# An Antibody Fv Against a Curtobacterium DUF3846 Protein

The surface that this antibody Fv covers on its target, a DUF3846 domain-containing protein from Curtobacterium, consists mostly of loops, with short stretches of helix and strand. The heavy chain lies over a patch where leucine, methionine and tyrosine sit among acidic side chains. The light chain shares the methionine and tyrosine and extends onto a loop of alanine, serine and proline.

Target sequence: MNARESTLQGTREQIGCRLVDVVRLDGRIDAWIDDEGMYAGERNDLATVAAVALGRSRAASPLFGTVLFLTYDEAGDTRSLSPDQYKAVLAAFEHARAALDRAEALTAVFRQQ

Starting Fv: VH: QVQLQESGPGLVKPSETLSLTCTVSGFSVSMYIGHWVRQAPGKGLEWLGVITAKGKTVYNTPFTSRLTISVDTSKNQFSLKLSSVTAADTAVYYCARERHLALDHWGQGTLVTVSS VL: EIVLTQSPDFQSVTPKEKVTITCRASQSVYDLLHWYQQKPDQSPKLLIKHASQLLSGIPSRFSGSGSGTDFTLTINSLEAEDAATYYCQQAYVPQHTFGQGTKLEIK

Folding the sequences together gives this model.
Amino acid sequence: MNARESTLQGTREQIGCRLVDVVRLDGRIDAWIDDEGMYAGERNDLATVAAVALGRSRAASPLFGTVLFLTYDEAGDTRSLSPDQYKAVLAAFEHARAALDRAEALTAVFRQQ
Amino acid sequence: QVQLQESGPGLVKPSETLSLTCTVSGFSVSMYIGHWVRQAPGKGLEWLGVITAKGKTVYNTPFTSRLTISVDTSKNQFSLKLSSVTAADTAVYYCARERHLALDHWGQGTLVTVSS
Amino acid sequence: EIVLTQSPDFQSVTPKEKVTITCRASQSVYDLLHWYQQKPDQSPKLLIKHASQLLSGIPSRFSGSGSGTDFTLTINSLEAEDAATYYCQQAYVPQHTFGQGTKLEIK
């Protein structure tokens, strides 16, 4: 999750793609994704639920593939997350894991009926 | 600025292969996703397929056995081949660029008539 | 396959009136629904992406709404140049589909 490099080229290398897109979240947190992810990647349920916890609309489409979380400075240049932003992203992922585990457990109970 | 231009024969005989090329300028095919869409006279838009920047293709289901989409990065082009054509394949053929899952730039279209 | 059904197929409208076109998806496409305008003898033109995001240069009389399976394109005060065919398109699955189109004519 914590980005290594804030440049566009560094972001492409960490995601492993040439075409990137940015999803703006709360707290000056941006989710960077592979723009071709729907064609070649798997749906990322953890990052999708975490992004909603960080302000993404529930009506917005799922995220696909690797998702890189970054911030930006006052000049708009991409930066690694601050310690507080990193904690917020971790908390969002912990929430997302718990929510997905509850949903999976509920589904398993009904299927066994 | 961003421009796409379809080219190829306007007349193709039944059972032969329809072959079109989309030449792009203002962007690199290696950095964008290309689509083919067609429109039979008086009819609606029909999506044919897509080729991603990495060369992955996805085709509309009825065309999977007849359709090939390819890219030539050295010429900044992507192409369509549709084999075993019939009169039902007579249409205006468009190439288009995808950005953020939407087709934001379209070529002018080229009419291909399938006739003996 | 995700089928998009537009309504109406055709509408004859008076300038300055409000026009509403609907698009219904056979399954949820979230907000991955786009609207295109095609004037006679022209290529399609993207109007609205992601259900409601108006493209730069498109008149503000156009708006889009909806998510999931039910979507609406609205033209709040129709102008003569809006006579065209309108298509919705889903991009939620790799195999994209278009609606059958809605043709608007001016009375």
């Amino acid at each position: 999750m914590n980005a290594r490099e804030s440049t566009l080229q560094g972001t492409r290398e960490q995601i492993g793609c040439r075409l990137v897109d940015v999803v703006r979240l709360d707290g000056r947190i941006d989710a960077w994704i592979d723009d071709e992810g729907m064609y070649a990647g798997e749906r990322n349920d953890l990052a999708t639920v975490a992004a909603v916890a960080l302000g993404r609309s529930r009506a917005a489409s799922p995220l696909f593939g690797t998702v890189l979380f970054l911030t930006y400075d006052e000049a708009g240049d991409t930066r690694s997350l601050s310690p507080d932003q990193y904690k917020a992203v971790l908390a969002a992922f912990e929430h997302a894991r718990a929510a997905l585990d509850r949903a999976e457990a509920l589904t398993a109970v009904f299927r066994q009926q | 600025q961003v421009q796409l231009q379809e080219s190829g024969p306007g007349l193709v005989k039944p059972s032969e292969t329809l072959s079109l090329t989309c030449t792009v300028s203002g962007f690199s095919v290696s950095m964008y996703i290309g689509h083919w869409v067609r429109q039979a006279p008086g009819k609606g838009l029909e999506w044919l397929g897509v080729i991603t920047a990495k060369g992955k293709t996805v085709y509309n289901t009825p065309f999977t056995s007849r359709l090939t989409i390819s890219v030539d990065t050295s010429k900044n082009q992507f192409s369509l081949k549709l084999s075993s054509v019939t009169a039902a394949d007579t249409a205006v053929y468009y190439c288009a660029r995808e950005r953020h899952l939407a087709l934001d730039h379209w070529g002018q279209g080229t009419l291909v008539t399938v006739s003996s | 396959e995700i089928v998009l059904t537009q309504s109406p197929d055709f509408q004859s409208v008076t300038p300055k009136e409000k026009v509403t076109i609907t698009c219904r998806a056979s399954q949820s496409v979230y907000d991955l629904l786009h609207w295109y305008q095609q004037k006679p003898d022209q290529s399609p033109k993207l109007l609205i992406k992601h259900a409601s995001q108006l493209l730069s240069g498109i008149p503000s009389r156009f708006s889009g709404s909806g998510s999931g399976t039910d979507f609406t394109l609205t033209i709040n005060s129709l102008e003569a140049e809006d006579a065209a065919t309108y298509y919705c398109q889903q991009a939620y699955v790799p195999q994209h589909t278009f609606g059958q189109g809605t043709k608007l004519e001016i009375k």

Residues are numbered sequentially along each chain, without an antibody numbering scheme. All structures and binding outcomes here are in silico predictions from a model, and none has been measured. Each variant adds one mutation to the reference, the best design up to that point, and is compared with it.

## The heavy-chain loops around target Met38 and Tyr39

With lysine in place of heavy-chain Leu101, predicted affinity is much higher, and this variant becomes the reference. Both side chains rest against target Met38 from CDR-H3. Nearby, heavy-chain His100 gains a backbone hydrogen bond to target Asp35, while heavy-chain Ala53 loses contact with target Leu19. Lysine plausibly keeps the packing through its long aliphatic stem while bringing positive charge to an acidic region, although it forms no salt bridge in the model.

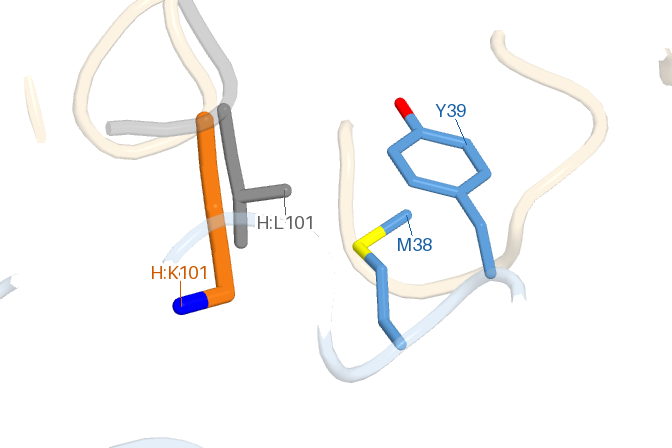
Lysine (orange) in place of heavy-chain Leu101 (gray), with target Met38 and Tyr39 in blue. Here and below, any dashes link polar atoms that lie close in one sampled model; only those that persist from model to model count as bonds in the text.

Isoleucine in place of heavy-chain Val58 leaves predicted affinity about level, so the reference stands. In CDR-H2, valine only grazes target Tyr39, whereas the larger isoleucine packs against it, and heavy-chain Lys56 gains a hydrogen bond to that tyrosine's backbone. The added contacts bring no evident benefit.

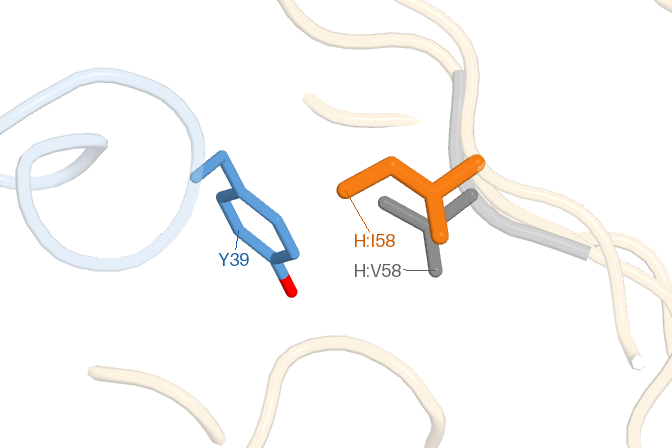
Isoleucine in place of heavy-chain Val58, beside target Tyr39.

The variant with aspartate in place of heavy-chain Thr52 underperforms in silico and is set aside. Like threonine, aspartate lies against target Glu36 and Tyr39, but it puts a negative charge close to the glutamate. Repulsion is the likely cost, and heavy-chain Lys54 also loses its hydrogen bond to the backbone of target Gly16.

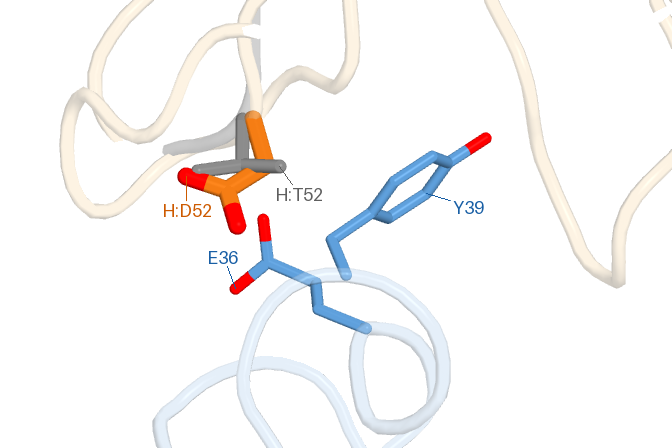
Aspartate in place of heavy-chain Thr52, with target Glu36 and Tyr39.

Methionine in place of heavy-chain Lys56 makes little difference to predicted affinity and is not kept. The lysine brushes target Tyr39, while methionine settles against target Ala40. This CDR-H2 position appears to accept a long side chain with or without a charge.

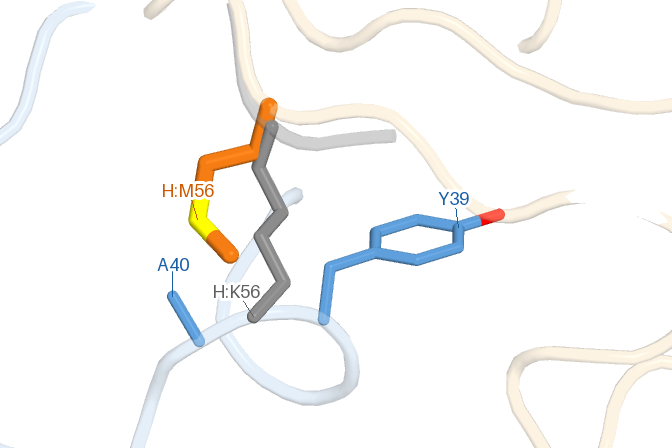
Methionine in place of heavy-chain Lys56, near target Tyr39 and Ala40.

## The light-chain side of the interface

With isoleucine in place of light-chain Tyr92, the variant roughly matches the reference in silico and does not replace it. The contact made by this CDR-L3 residue shifts from target Pro62 to Ser61, and heavy-chain Lys101 loses its packing against target Met38. An aromatic ring on the proline therefore seems optional.

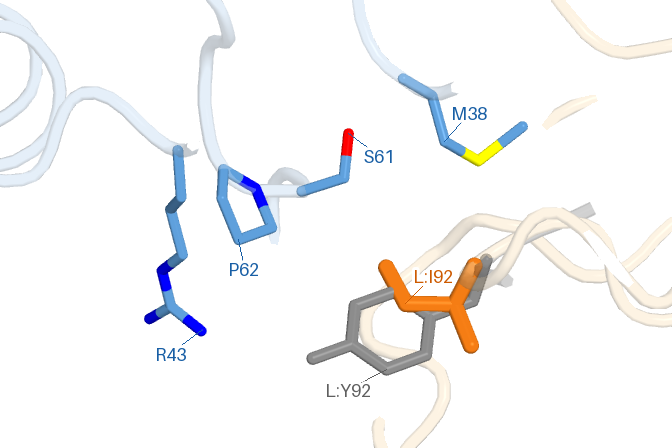
Isoleucine in place of light-chain Tyr92, with target Met38, Arg43, Ser61 and Pro62.

Histidine in place of light-chain Leu32 lowers predicted affinity, so leucine stays. Both residues pack against target Ser61 from CDR-L1, and histidine adds a hydrogen bond to it, but light-chain Tyr30 loses contact with target Pro62. The polar ring may disturb neighbouring packing by more than its hydrogen bond repays.

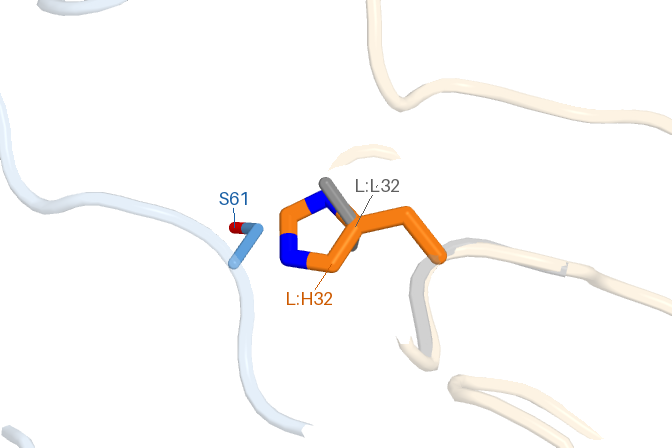
Histidine in place of light-chain Leu32, beside target Ser61.

For leucine in place of light-chain Val93, predicted affinity is essentially unchanged, and the reference is retained. Either side chain makes only glancing contact with target Met38, which suggests that this CDR-L3 position contributes little directly.

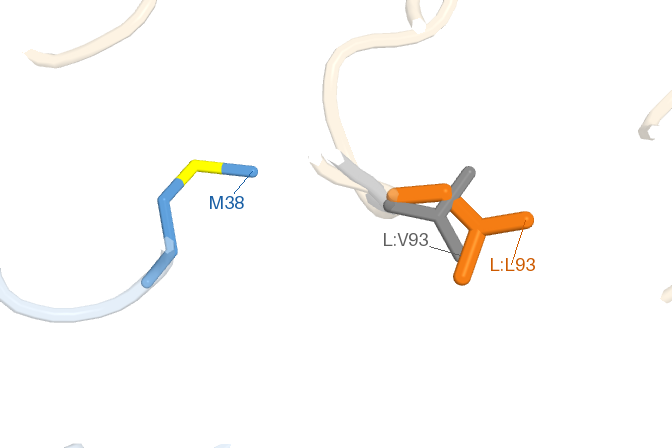
Leucine in place of light-chain Val93, near target Met38.

## CDR-H3 and CDR-H1 at the acidic patch

With glycine in place of heavy-chain His100, predicted affinity is lower, and the mutation is dropped. Histidine both packs against target Asp21 and hydrogen-bonds to it. Glycine keeps only the backbone hydrogen bond to target Asp35, and the salt bridge from heavy-chain Arg99 to that aspartate also disappears. The missing side chain probably explains the decline, perhaps along with greater loop flexibility.

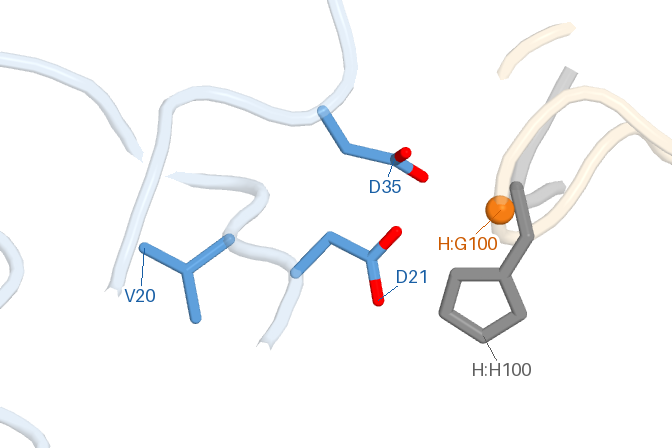
Glycine in place of heavy-chain His100, with target Val20, Asp21 and Asp35.

Valine in place of heavy-chain Lys101 underperforms in silico, and lysine remains. Where lysine lies against target Met38, the short, branched valine scarcely reaches it or target Asp35. Since leucine does reach the methionine yet also ranks below lysine, the position appears to reward positive charge beyond simple hydrophobic contact.

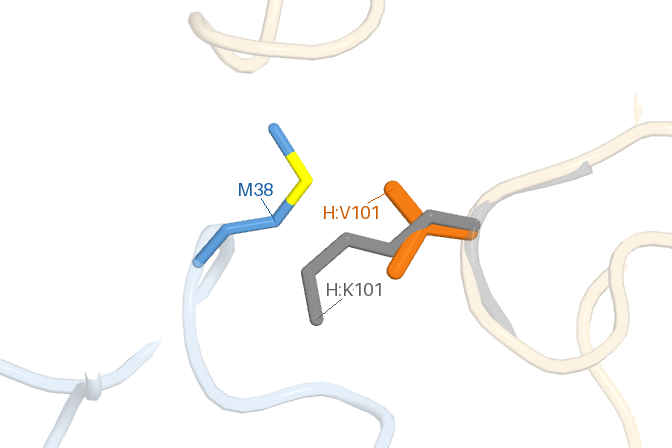
Valine in place of heavy-chain Lys101, near target Met38.

Asparagine in place of heavy-chain Ile33 gives a much lower predicted affinity and is discarded. This CDR-H1 isoleucine packs against target Leu19, Glu36 and Tyr39, whereas asparagine only skims target Asp35, Glu36 and Tyr39. Heavy-chain Glu98 now sits near the like-charged target Asp35, which loses its salt bridge with heavy-chain Arg99. New packing of heavy-chain Lys54 on target Glu36 and light-chain His96 on target Tyr39 does not compensate. The isoleucine probably acts as a hydrophobic anchor for the surrounding polar contacts.

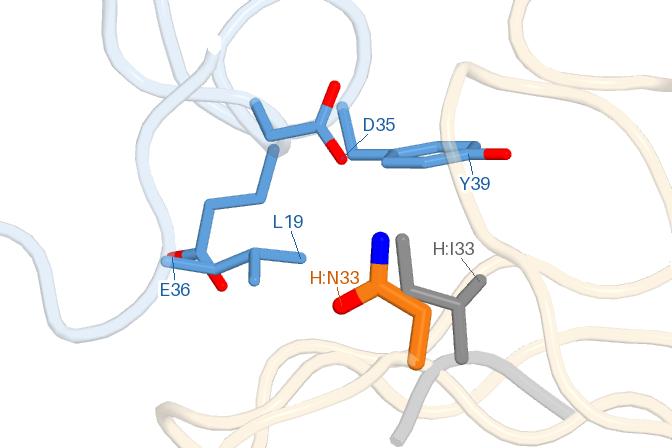
Asparagine in place of heavy-chain Ile33, with target Leu19, Asp35, Glu36 and Tyr39.

The variant with asparagine in place of heavy-chain Arg99 performs on a par with the reference in silico, and arginine is kept. Arginine contacts target Leu19 and forms the salt bridge with target Asp35, while asparagine holds no stable contact. However, heavy-chain His100 gains a hydrogen bond to that aspartate, and heavy-chain Ala53 returns to the leucine. These substitute contacts may be why the salt bridge is dispensable.

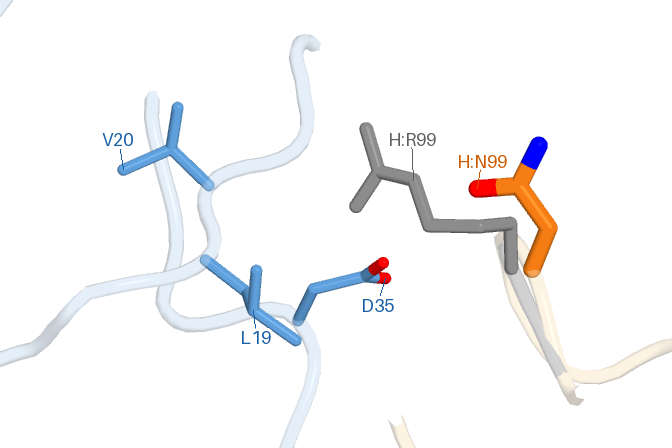
Asparagine in place of heavy-chain Arg99, with target Leu19, Val20 and Asp35.

With phenylalanine in place of heavy-chain Tyr32, the variant outperforms the reference in silico and replaces it. Neither CDR-H1 ring does much at the interface: tyrosine grazes target Glu36, and phenylalanine grazes target Leu19. Heavy-chain Arg99 loses its salt bridge with target Asp35, and light-chain Asp31 loses its packing against target Ala60. The contacts do not explain the gain.

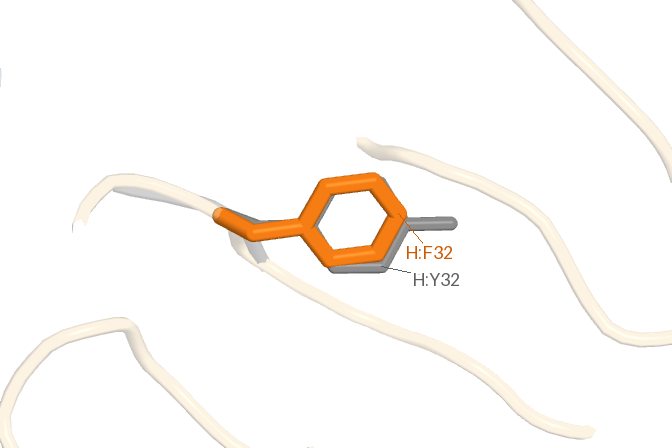
Phenylalanine in place of heavy-chain Tyr32, with no target residue close enough to be drawn.

## Contacts with target Tyr39 and Asp21

Isoleucine in place of heavy-chain Val58, now on the reference carrying heavy-chain Phe32, again leaves predicted affinity about the same and is not adopted. As before, a marginal contact with target Tyr39 becomes firm packing, and heavy-chain Lys56 bonds to that residue's backbone. Light-chain Asp31 also regains target Ala60. The extra bulk thus appears neutral in both backgrounds.

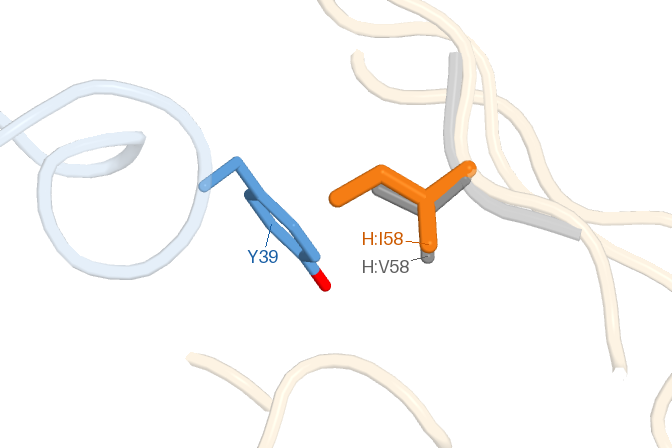
Isoleucine in place of heavy-chain Val58, shown with target Tyr39.

When asparagine stands in place of heavy-chain His100, predicted affinity is lower, so histidine is retained. Asparagine preserves both the hydrogen bond to target Asp21 and the backbone bond to target Asp35, but it lacks histidine's packing against the former. Together with the glycine result, this suggests that the ring's contact surface matters and that hydrogen bonding alone is insufficient.

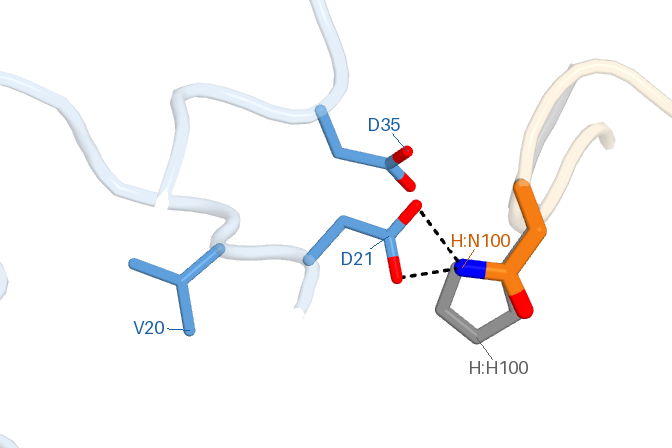
Asparagine in place of heavy-chain His100, with target Val20, Asp21 and Asp35.

## The periphery in CDR-L3 and CDR-H1

Asparagine in place of light-chain Tyr92 has no clear effect on predicted affinity, and the reference holds. The tyrosine's packing against target Pro62 gives way to faint contacts with target Met38, Ser61 and Pro62. Light-chain Pro94 picks up contact with the methionine as heavy-chain Lys101 loses it. As with isoleucine here, the ring can apparently go at little cost.

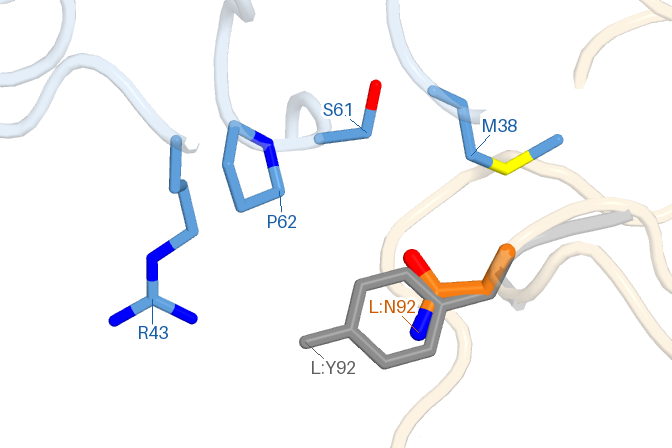
Asparagine in place of light-chain Tyr92, with target Met38, Arg43, Ser61 and Pro62.

Isoleucine in place of heavy-chain Phe27 yields a higher predicted affinity, and the variant becomes the reference. Neither residue has a lasting contact with the target. Elsewhere, heavy-chain Lys54 gains a backbone hydrogen bond to target Glu36, while heavy-chain Arg99 bonds to the backbone of target Val20 and recovers its salt bridge with target Asp35. The effect is presumably indirect, perhaps through a change in how CDR-H1 sits against the adjacent loops.

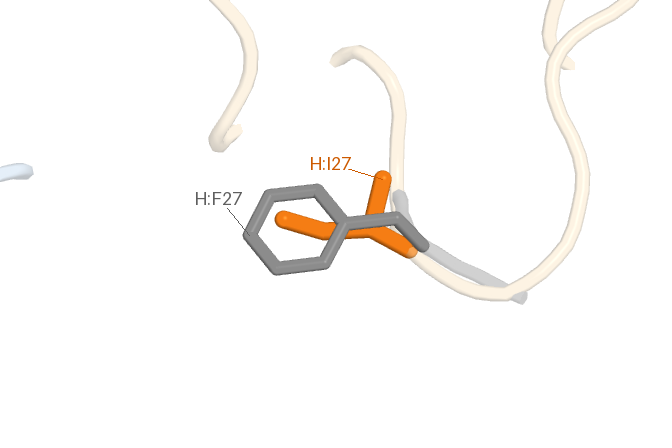
Isoleucine in place of heavy-chain Phe27, with no target residue near enough to be shown.

## The interface as a whole

The best design overall carries lysine in place of Leu101, phenylalanine in place of Tyr32 and isoleucine in place of Phe27, all in the heavy chain. Its predicted affinity is much higher than that of the starting Fv, and its interface is modelled with confidence.

Best design: VH: QVQLQESGPGLVKPSETLSLTCTVSGISVSMFIGHWVRQAPGKGLEWLGVITAKGKTVYNTPFTSRLTISVDTSKNQFSLKLSSVTAADTAVYYCARERHKALDHWGQGTLVTVSS VL: EIVLTQSPDFQSVTPKEKVTITCRASQSVYDLLHWYQQKPDQSPKLLIKHASQLLSGIPSRFSGSGSGTDFTLTINSLEAEDAATYYCQQAYVPQHTFGQGTKLEIK

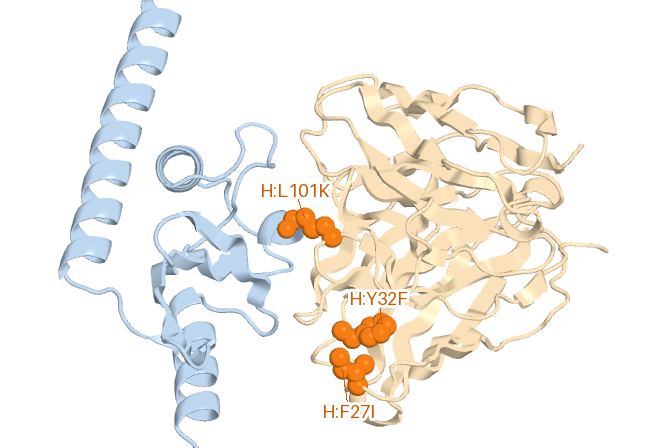
The whole final complex, with the target in pale blue, the binder in pale orange and the side chains that differ from the start as orange spheres.

The predictions favor a hydrophobic anchor surrounded by side chains suited to an acidic surface. In the heavy chain, this means isoleucine at position 33 against target Leu19 and Glu36, a histidine ring at 100 against target Asp21, and a long, positive lysine at 101 beside target Met38. They also prefer neutral heavy-chain Thr52 next to target Glu36 and nonpolar light-chain Leu32 on target Ser61. Heavy-chain Phe32 and Ile27 help, apparently indirectly. Heavy-chain Glu98 and light-chain His96 hydrogen-bond to target Tyr39 in both the starting and best designs, although no variant tests their importance.

Heavy-chain positions 56, 58 and 99 and light-chain positions 92 and 93 tolerate the substitutions tried. The predictions disfavor a small polar residue at the anchor, a negative charge beside target Glu36, smaller side chains at heavy-chain 100 or 101, and histidine at light-chain 32, even though it adds a hydrogen bond.